Mutations in a minibinder against a DUF4287 domain-containing protein

A methionine near the target's N-terminus lay against both helices of the starting design, a 63-residue minibinder. The target was a DUF4287 domain-containing protein from Flavobacteriales. All structures and outcomes described here were computed, and none was measured.

Target sequence: MPAPQTPAEMEAIMVKNLPERYGKTLDQWIEVCAAAGLEKKMEFVQFLKQEHGVKHGEAYVLTQIYFNGGKLVYGNPEALLQEQYKKEEQRELYDFLSLQITKSFTEPIKLGICKGYVSVLGHKQFAVILPKRGGIWIGLALGDEPTNELLKTAKNIGGTDKINRYIAIEDEGDWSEQTAHYLEKAYRFNS

Starting binder: DDDDDDDDEEMLQFMLDIMNVFVNYVSDNGDTDTTATDVDTISDIFDELFDIFIDRFDDILDR

In silico complex, binder last:
């Protein structure tokens, strides 16, 4: 079985295997949570661990699904994007950038919709699209690429230390051929 | 210092997206066999990574 590349793929695998690991389907686990008489997420996590022997990480995932109305958190990418981009203007900028990024490549590109950003993958993650106050950062995995006026240092974004640069985009006019060039470099660096 | 608020936001986004941290870790560290054992291994790795970040998650989950 190939390793999951996105949170949605990982969540689906974990849910698919709940009956084999823990003896209940997702829907049955949601019924267990609904009957528990609890309110806070950490109460449900501890309940699932202590009363039902569910490992901590899977208890967290089940709890997140329960608080999402029993539906997979990563199974509704539009809902995730709406939470990331609550202002219509910023969502329009995201839609523009995601299209420009996808158009920059003849090779297949996958978008992994996360909770707080969007992962951009070729063979593996090479960039992220991260909402910021006043704009969007395009995070890039560029190794030792020198910084400059456009390309700045980033840390702790994209779920890995490898996303180590960013380009700030405040409006559509900030998209440039140089930005597309750096995306292409990041793609090749991570192939 | 333009990055101070952004650094705090970046840390919170990192913690909220633990699933993507996990899938990047798995992508970087392995081919897996395609059996039920592979599923158990993936879940065990996820639990270990989650334990590493548990203090950070407590702050998020208790709000």

The methionine was target M10, part of a helix running from P7 to R21. The binder's first helix also reached target Y117 and the loop around G158, while its second lay against target H56, G57 and Y60. Each candidate was made from and compared with the reference, the best design up to that point. All mutations were in the binder.

The first candidate was D3R/M19F/A36M. M19, in the first helix, packed against target P7, M10, E11, V61 and Y74, whereas D3 and the loop residue A36 had no steady partners. Predicted binding was reduced, and no reliable binding mode emerged. The loss could not be assigned to any one mutation.

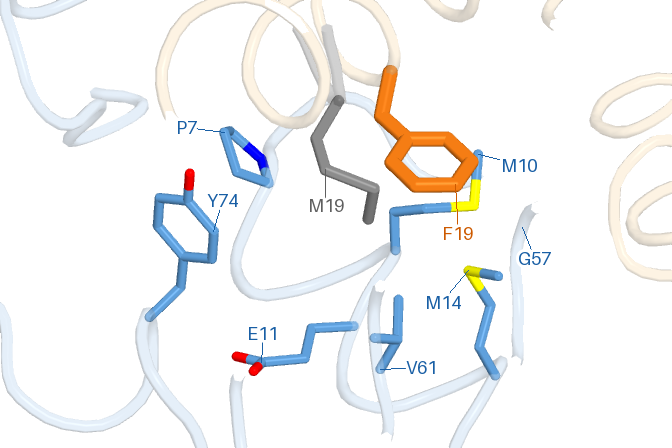
M19F near target P7, M10, V61 and Y74, with the old side chain gray, the new one orange and target residues blue. Dashes in these pictures mark polar contacts in a single prediction; a bond that most other predictions lack is treated as absent in the text.

D3A/D40A/L61I changed the free D3 and two residues of the second helix: D40 formed a salt bridge with target R21, and L61 rested on target K41, M42 and Y60. This was a poorer predicted binder, with an uncertain placement. Alanine cannot pair with arginine, and isoleucine branches closer to the backbone than leucine, so either contact may have suffered.

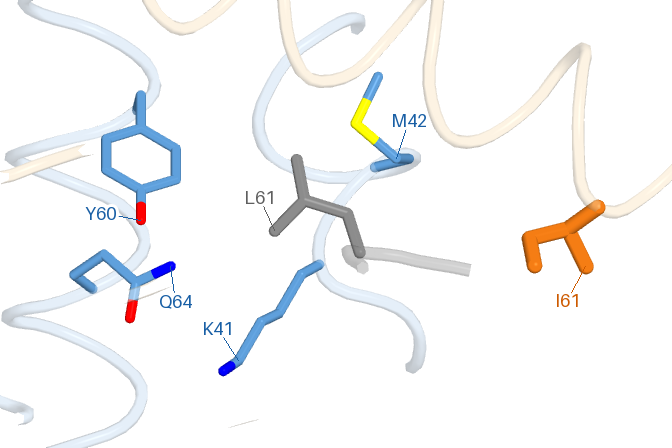
L61I, laid onto the reference pose, near target K41, M42, Y60 and Q64.

In D17E/F22P/D51E, the original D17 packed on target C114, K115 and Y117 and hydrogen-bonded to the backbone of K115 and G116. Binder F22 had no steady contact, and D51 only grazed target H56. The set was expected to hurt, and the complex could not be modelled with confidence. Proline lacks the amide hydrogen that a helix needs, making distortion at position 22 a plausible cause.

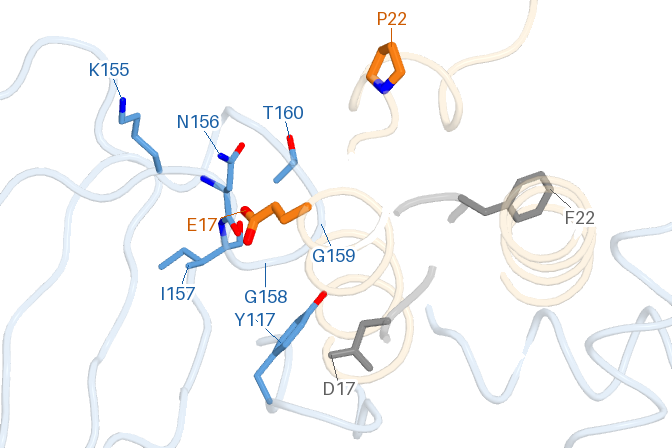
D17E and F22P, laid onto the reference pose, near target Y117 and the stretch from K155 to T160.

D17S/N20Q/D47P altered D17 again, along with N20, which hydrogen-bonded to target Y117 and Q125, and D47, which touched target K55 and bonded to the G57 backbone. Predicted binding was reduced, leaving no dependable pose. Changing the reach of two polar side chains could have broken their bonds, and proline could have disturbed the second helix.

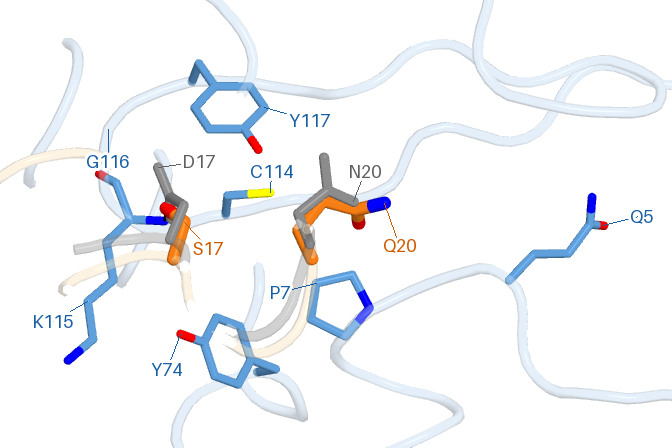
N20Q and D17S near target P7, Y74, C114, K115 and Y117.

N24D/F50L came next. N24 lay against target Q125 and hydrogen-bonded to the G158 backbone, while F50 packed on target H56 and Y60. The pair was expected to hurt and gave no trustworthy arrangement. Aspartate lacks asparagine's hydrogen-bond donor, which may have mattered beside the glycine loop, although its effect was not isolated.

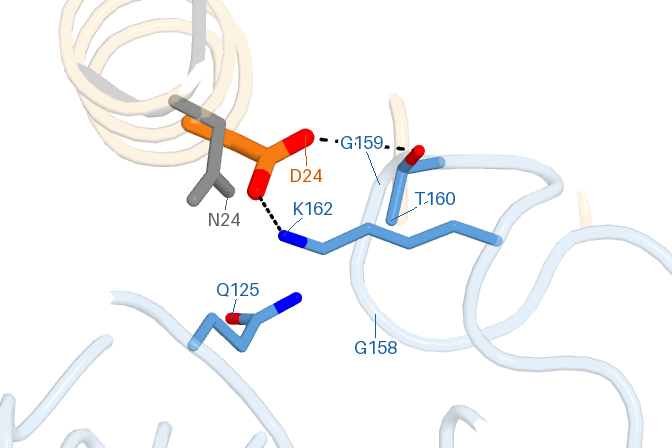
N24D near target Q125, G158, G159 and K162.

S43F/D47S changed adjacent turns of the second helix. S43 hydrogen-bonded to target E58, and D47, besides its contacts with target K55 and G57, sat close to the negative charge of E58. Predicted binding was improved, and this candidate became the reference. F43 packed on target M10, I13, M14 and E58, while S47 kept the K55 contact and the bond to G57. Binder D51 gained a hydrogen bond to target H56, although binder N24 lost its bond to target G158. Covering a nonpolar patch and relieving charge repulsion were both likely contributions.

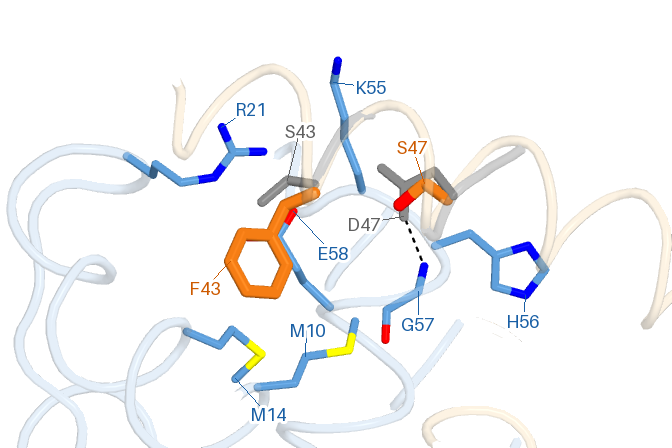
D47S and S43F near target M10, M14, K55, G57 and E58.

V23A/D44N replaced a valine nestled against target P4, Q5, T6 and M10 and an aspartate forming salt bridges with target R21 and K55. The result was a much poorer predicted binder that could not be placed reliably. Alanine would fill less of the space beside M10, and neutral asparagine would give up both charge pairs.

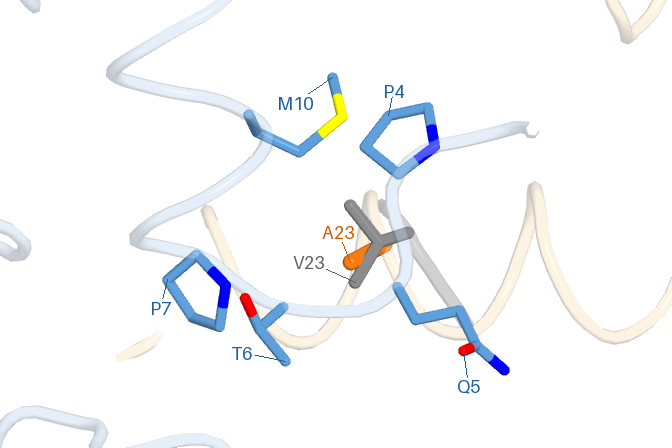
V23A near target P4, Q5, T6, P7 and M10.

I42V/D44K revisited the same aspartate and shortened I42, which made only glancing contact with target P4. Predicted binding was reduced. The pose shifted, neither new side chain held a steady contact, and binder M19 lost target P7. A lysine facing the positive R21 and K55 was the likelier liability.

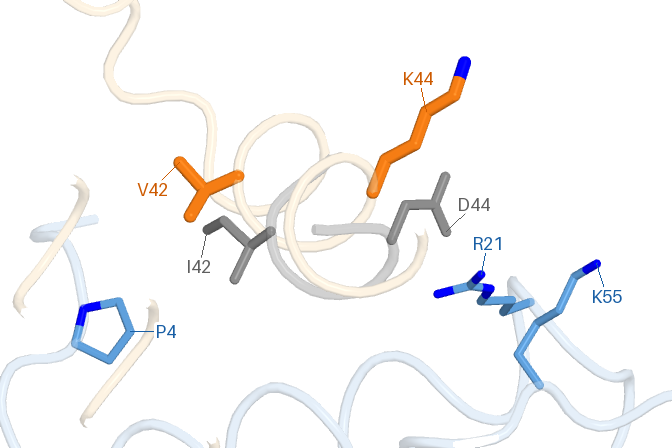
D44K and I42V near target P4, R21 and K55.

In D40E/F50L, the residues replaced were the aspartate paired with target R21 and the phenylalanine now covering target H56, G57 and Y60. These mutations were expected to hurt considerably, and no credible pose was found. Glutamate kept the charge but may have been too long for the site; the smaller leucine could also have contributed.

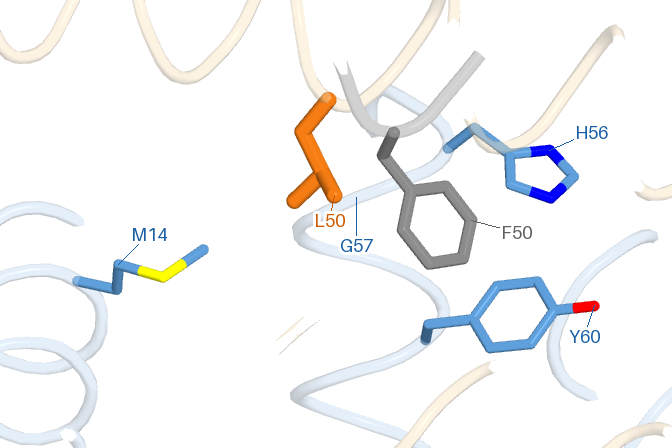
F50L near target M14, H56, G57 and Y60.

L16I/D40N combined a change at L16, which packed on target K115, with another at the R21 salt bridge. It was a better predicted binder and replaced the reference. I16 lay against target G159, and N40 hydrogen-bonded to R21. Binder D17 gained a hydrogen bond to target Y74 while losing one to G116. A full charge was therefore apparently dispensable at position 40, though either mutation could have supplied the gain.

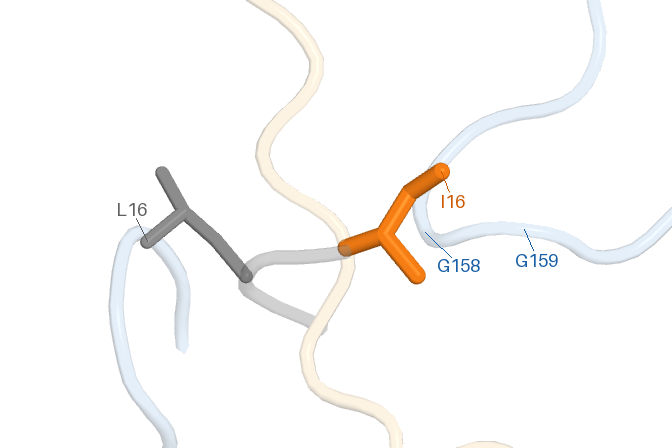
L16I near target G158 and G159, with the old binder laid onto the new pose.

N24A/V39P removed an asparagine then hydrogen-bonded to target Q125 and a valine that touched target M1 and N17. Predicted binding was sharply reduced, with the binder's position left in doubt. Alanine could not preserve the side-chain hydrogen bond, and proline may have altered the beginning of the second helix.

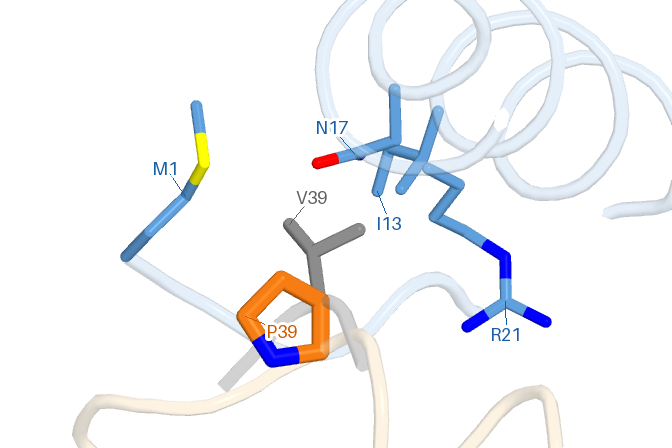
V39P near target M1, I13, N17 and R21.

N20D/V23A addressed the first helix, where N20 packed on target P7, C114 and Y117 and bonded to Y117 and Q125, and V23 still met target P4, Q5, T6 and M10. This was a far poorer predicted binder, without a convincing pose. Lost packing at position 23 would fit both candidates carrying V23A, but placing a charge in N20's close surroundings could also have been costly.

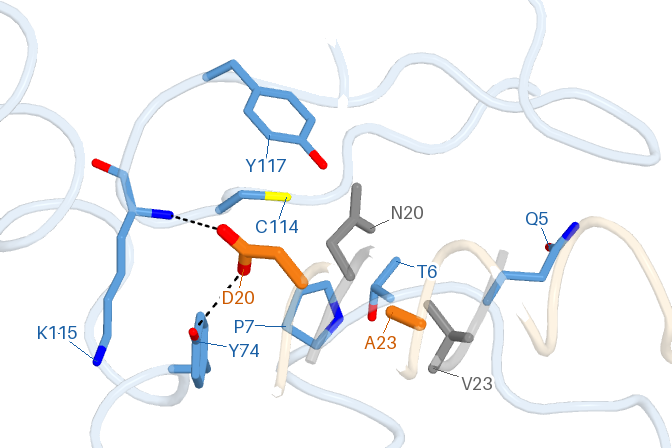
N20D and V23A near target Q5, T6, P7, C114 and Y117.

M15Y/V21I enlarged two lightly engaged residues: M15 brushed target Y117 and G158, and V21 brushed target G158 and G159. The combination was expected to hurt. Y15 packed on target Y117 and L130 and made a backbone hydrogen bond with G158, I21 remained marginal, and binder V23 lost target P4. These contacts did not clearly explain the decline.

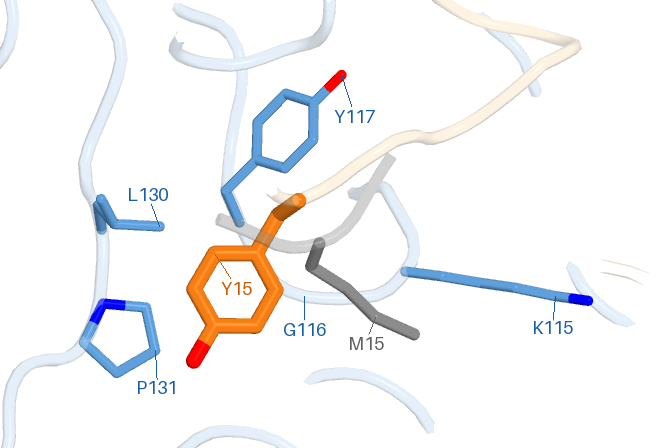
M15Y near target K115, Y117, L130 and P131.

T37A/N40H changed T37, a loop residue whose backbone bonded to that of target M1, and the asparagine bonded to target R21. Predicted binding was greatly reduced, and the model was too uncertain to assign contacts. Histidine's ring may have fitted poorly beside R21, or alanine may have changed the loop's conformation.

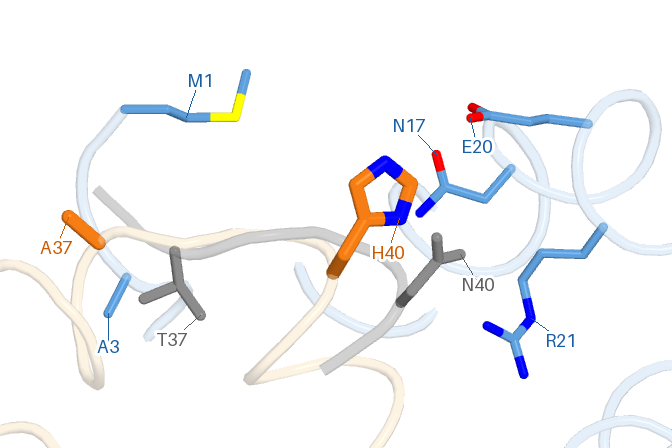
N40H and T37A near target M1, N17, E20 and R21.

I16L/V39S restored leucine where I16 touched target G159 and replaced the valine contacting target M1 and N17. The pair was expected to hurt substantially. In a shifted pose, L16 had no steady partner, S39 retained only M1, and binder D17 and I18 lost target Y117 and Y60, respectively. Because earlier references had tolerated leucine, the small polar serine was a reasonable suspect, though the reversion may have shared the cost.

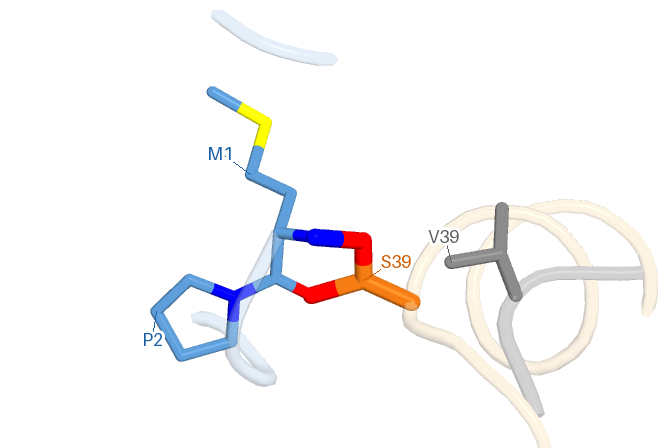
V39S near target M1 and P2, with the old binder laid onto the new pose.

M19F/A36F/F50L involved M19, still against target P7, M10, E11, V61 and Y74; A36, which skimmed target M1 and P2; and F50, on target H56, G57 and Y60. Predicted binding was improved, making this the new reference. The pose shifted: F19 packed on target P7, M10, Y60 and Y74, L50 kept only H56, and F36 just reached target A3 and P4. Binder M11 and M15 gained target M42 and binder L12 gained target K41, while binder D17 lost target Y74 and C114. M19F and F50L had each appeared in poorer candidates, so their value probably depended on the surrounding sequence. One possibility was that adding a ring near Y60 from one helix complemented removing one from the other.

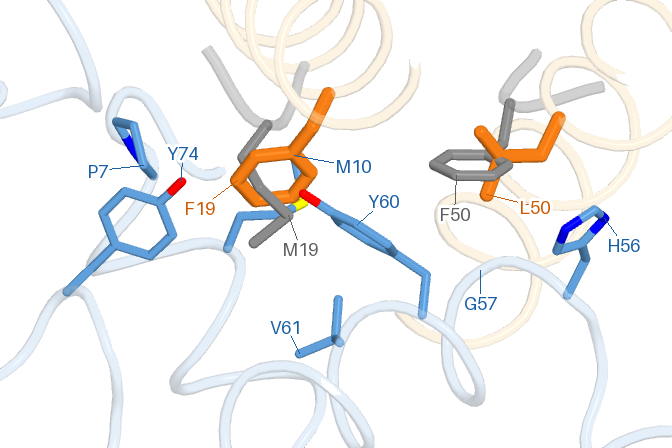
M19F and F50L near target P7, M10, H56, Y60 and Y74.

N24M/D44G/F46V replaced N24, now hydrogen-bonded to the backbone of target G158 and G159; D44, paired with target R21 and K55; and F46, which covered target G57 and Y60. The outcome was a much poorer predicted binder with no reliable pose. Hydrogen bonds, salt bridges and aromatic packing were all put at risk together, and glycine may also have loosened the helix.

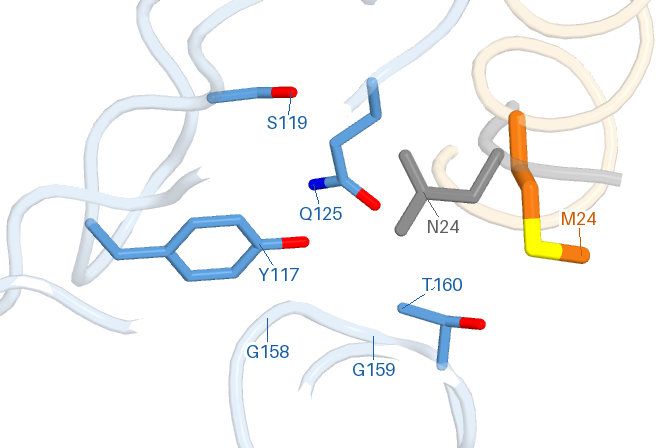
N24M, laid onto the reference pose, near target Q125, G158, G159 and T160.

The best design overall carried S43F/D47S, L16I/D40N and M19F/A36F/F50L. It was a far better predicted binder than the starting design, and its interface was modelled with confidence.

Final binder: DDDDDDDDEEMLQFMIDIFNVFVNYVSDNGDTDTTFTDVNTIFDIFSELLDIFIDRFDDILDR

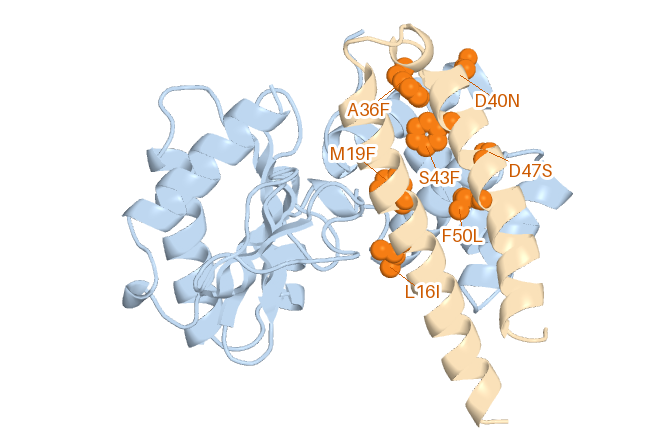
The final complex, with the target pale blue, the binder pale orange and side chains that differ from the start as orange spheres.

The predictions favored nonpolar side chains around target M10 and Y60. In the final model, binder F19, F22, V23, V26, I42 and F43 converged on M10, while binder M15, F19 and F46 covered Y60. Large rings suited position 43 and, alongside F36 and L50, position 19. Valine was preferred at 23 and 39, the latter against target I13 and N17.

Around this core, the predictions favored closely matched polar groups. Binder D44 supplied a negative charge between target R21 and K55, and binder N40 bonded to target N17 and R21. Small, neutral binder S47 reached the backbone of target H56 and G57 without placing an acid beside E58. On the first helix, N24 bonded to the target's G158–G159 backbone and N20 lay against target Y117.

Predicted binding was poorer in every candidate that put proline in a helix, removed the charge of D44, replaced N20 or N24, or reduced V23 to alanine. Because mutations were always made in groups, these preferences remained inferences, and they applied most securely to the combinations modelled.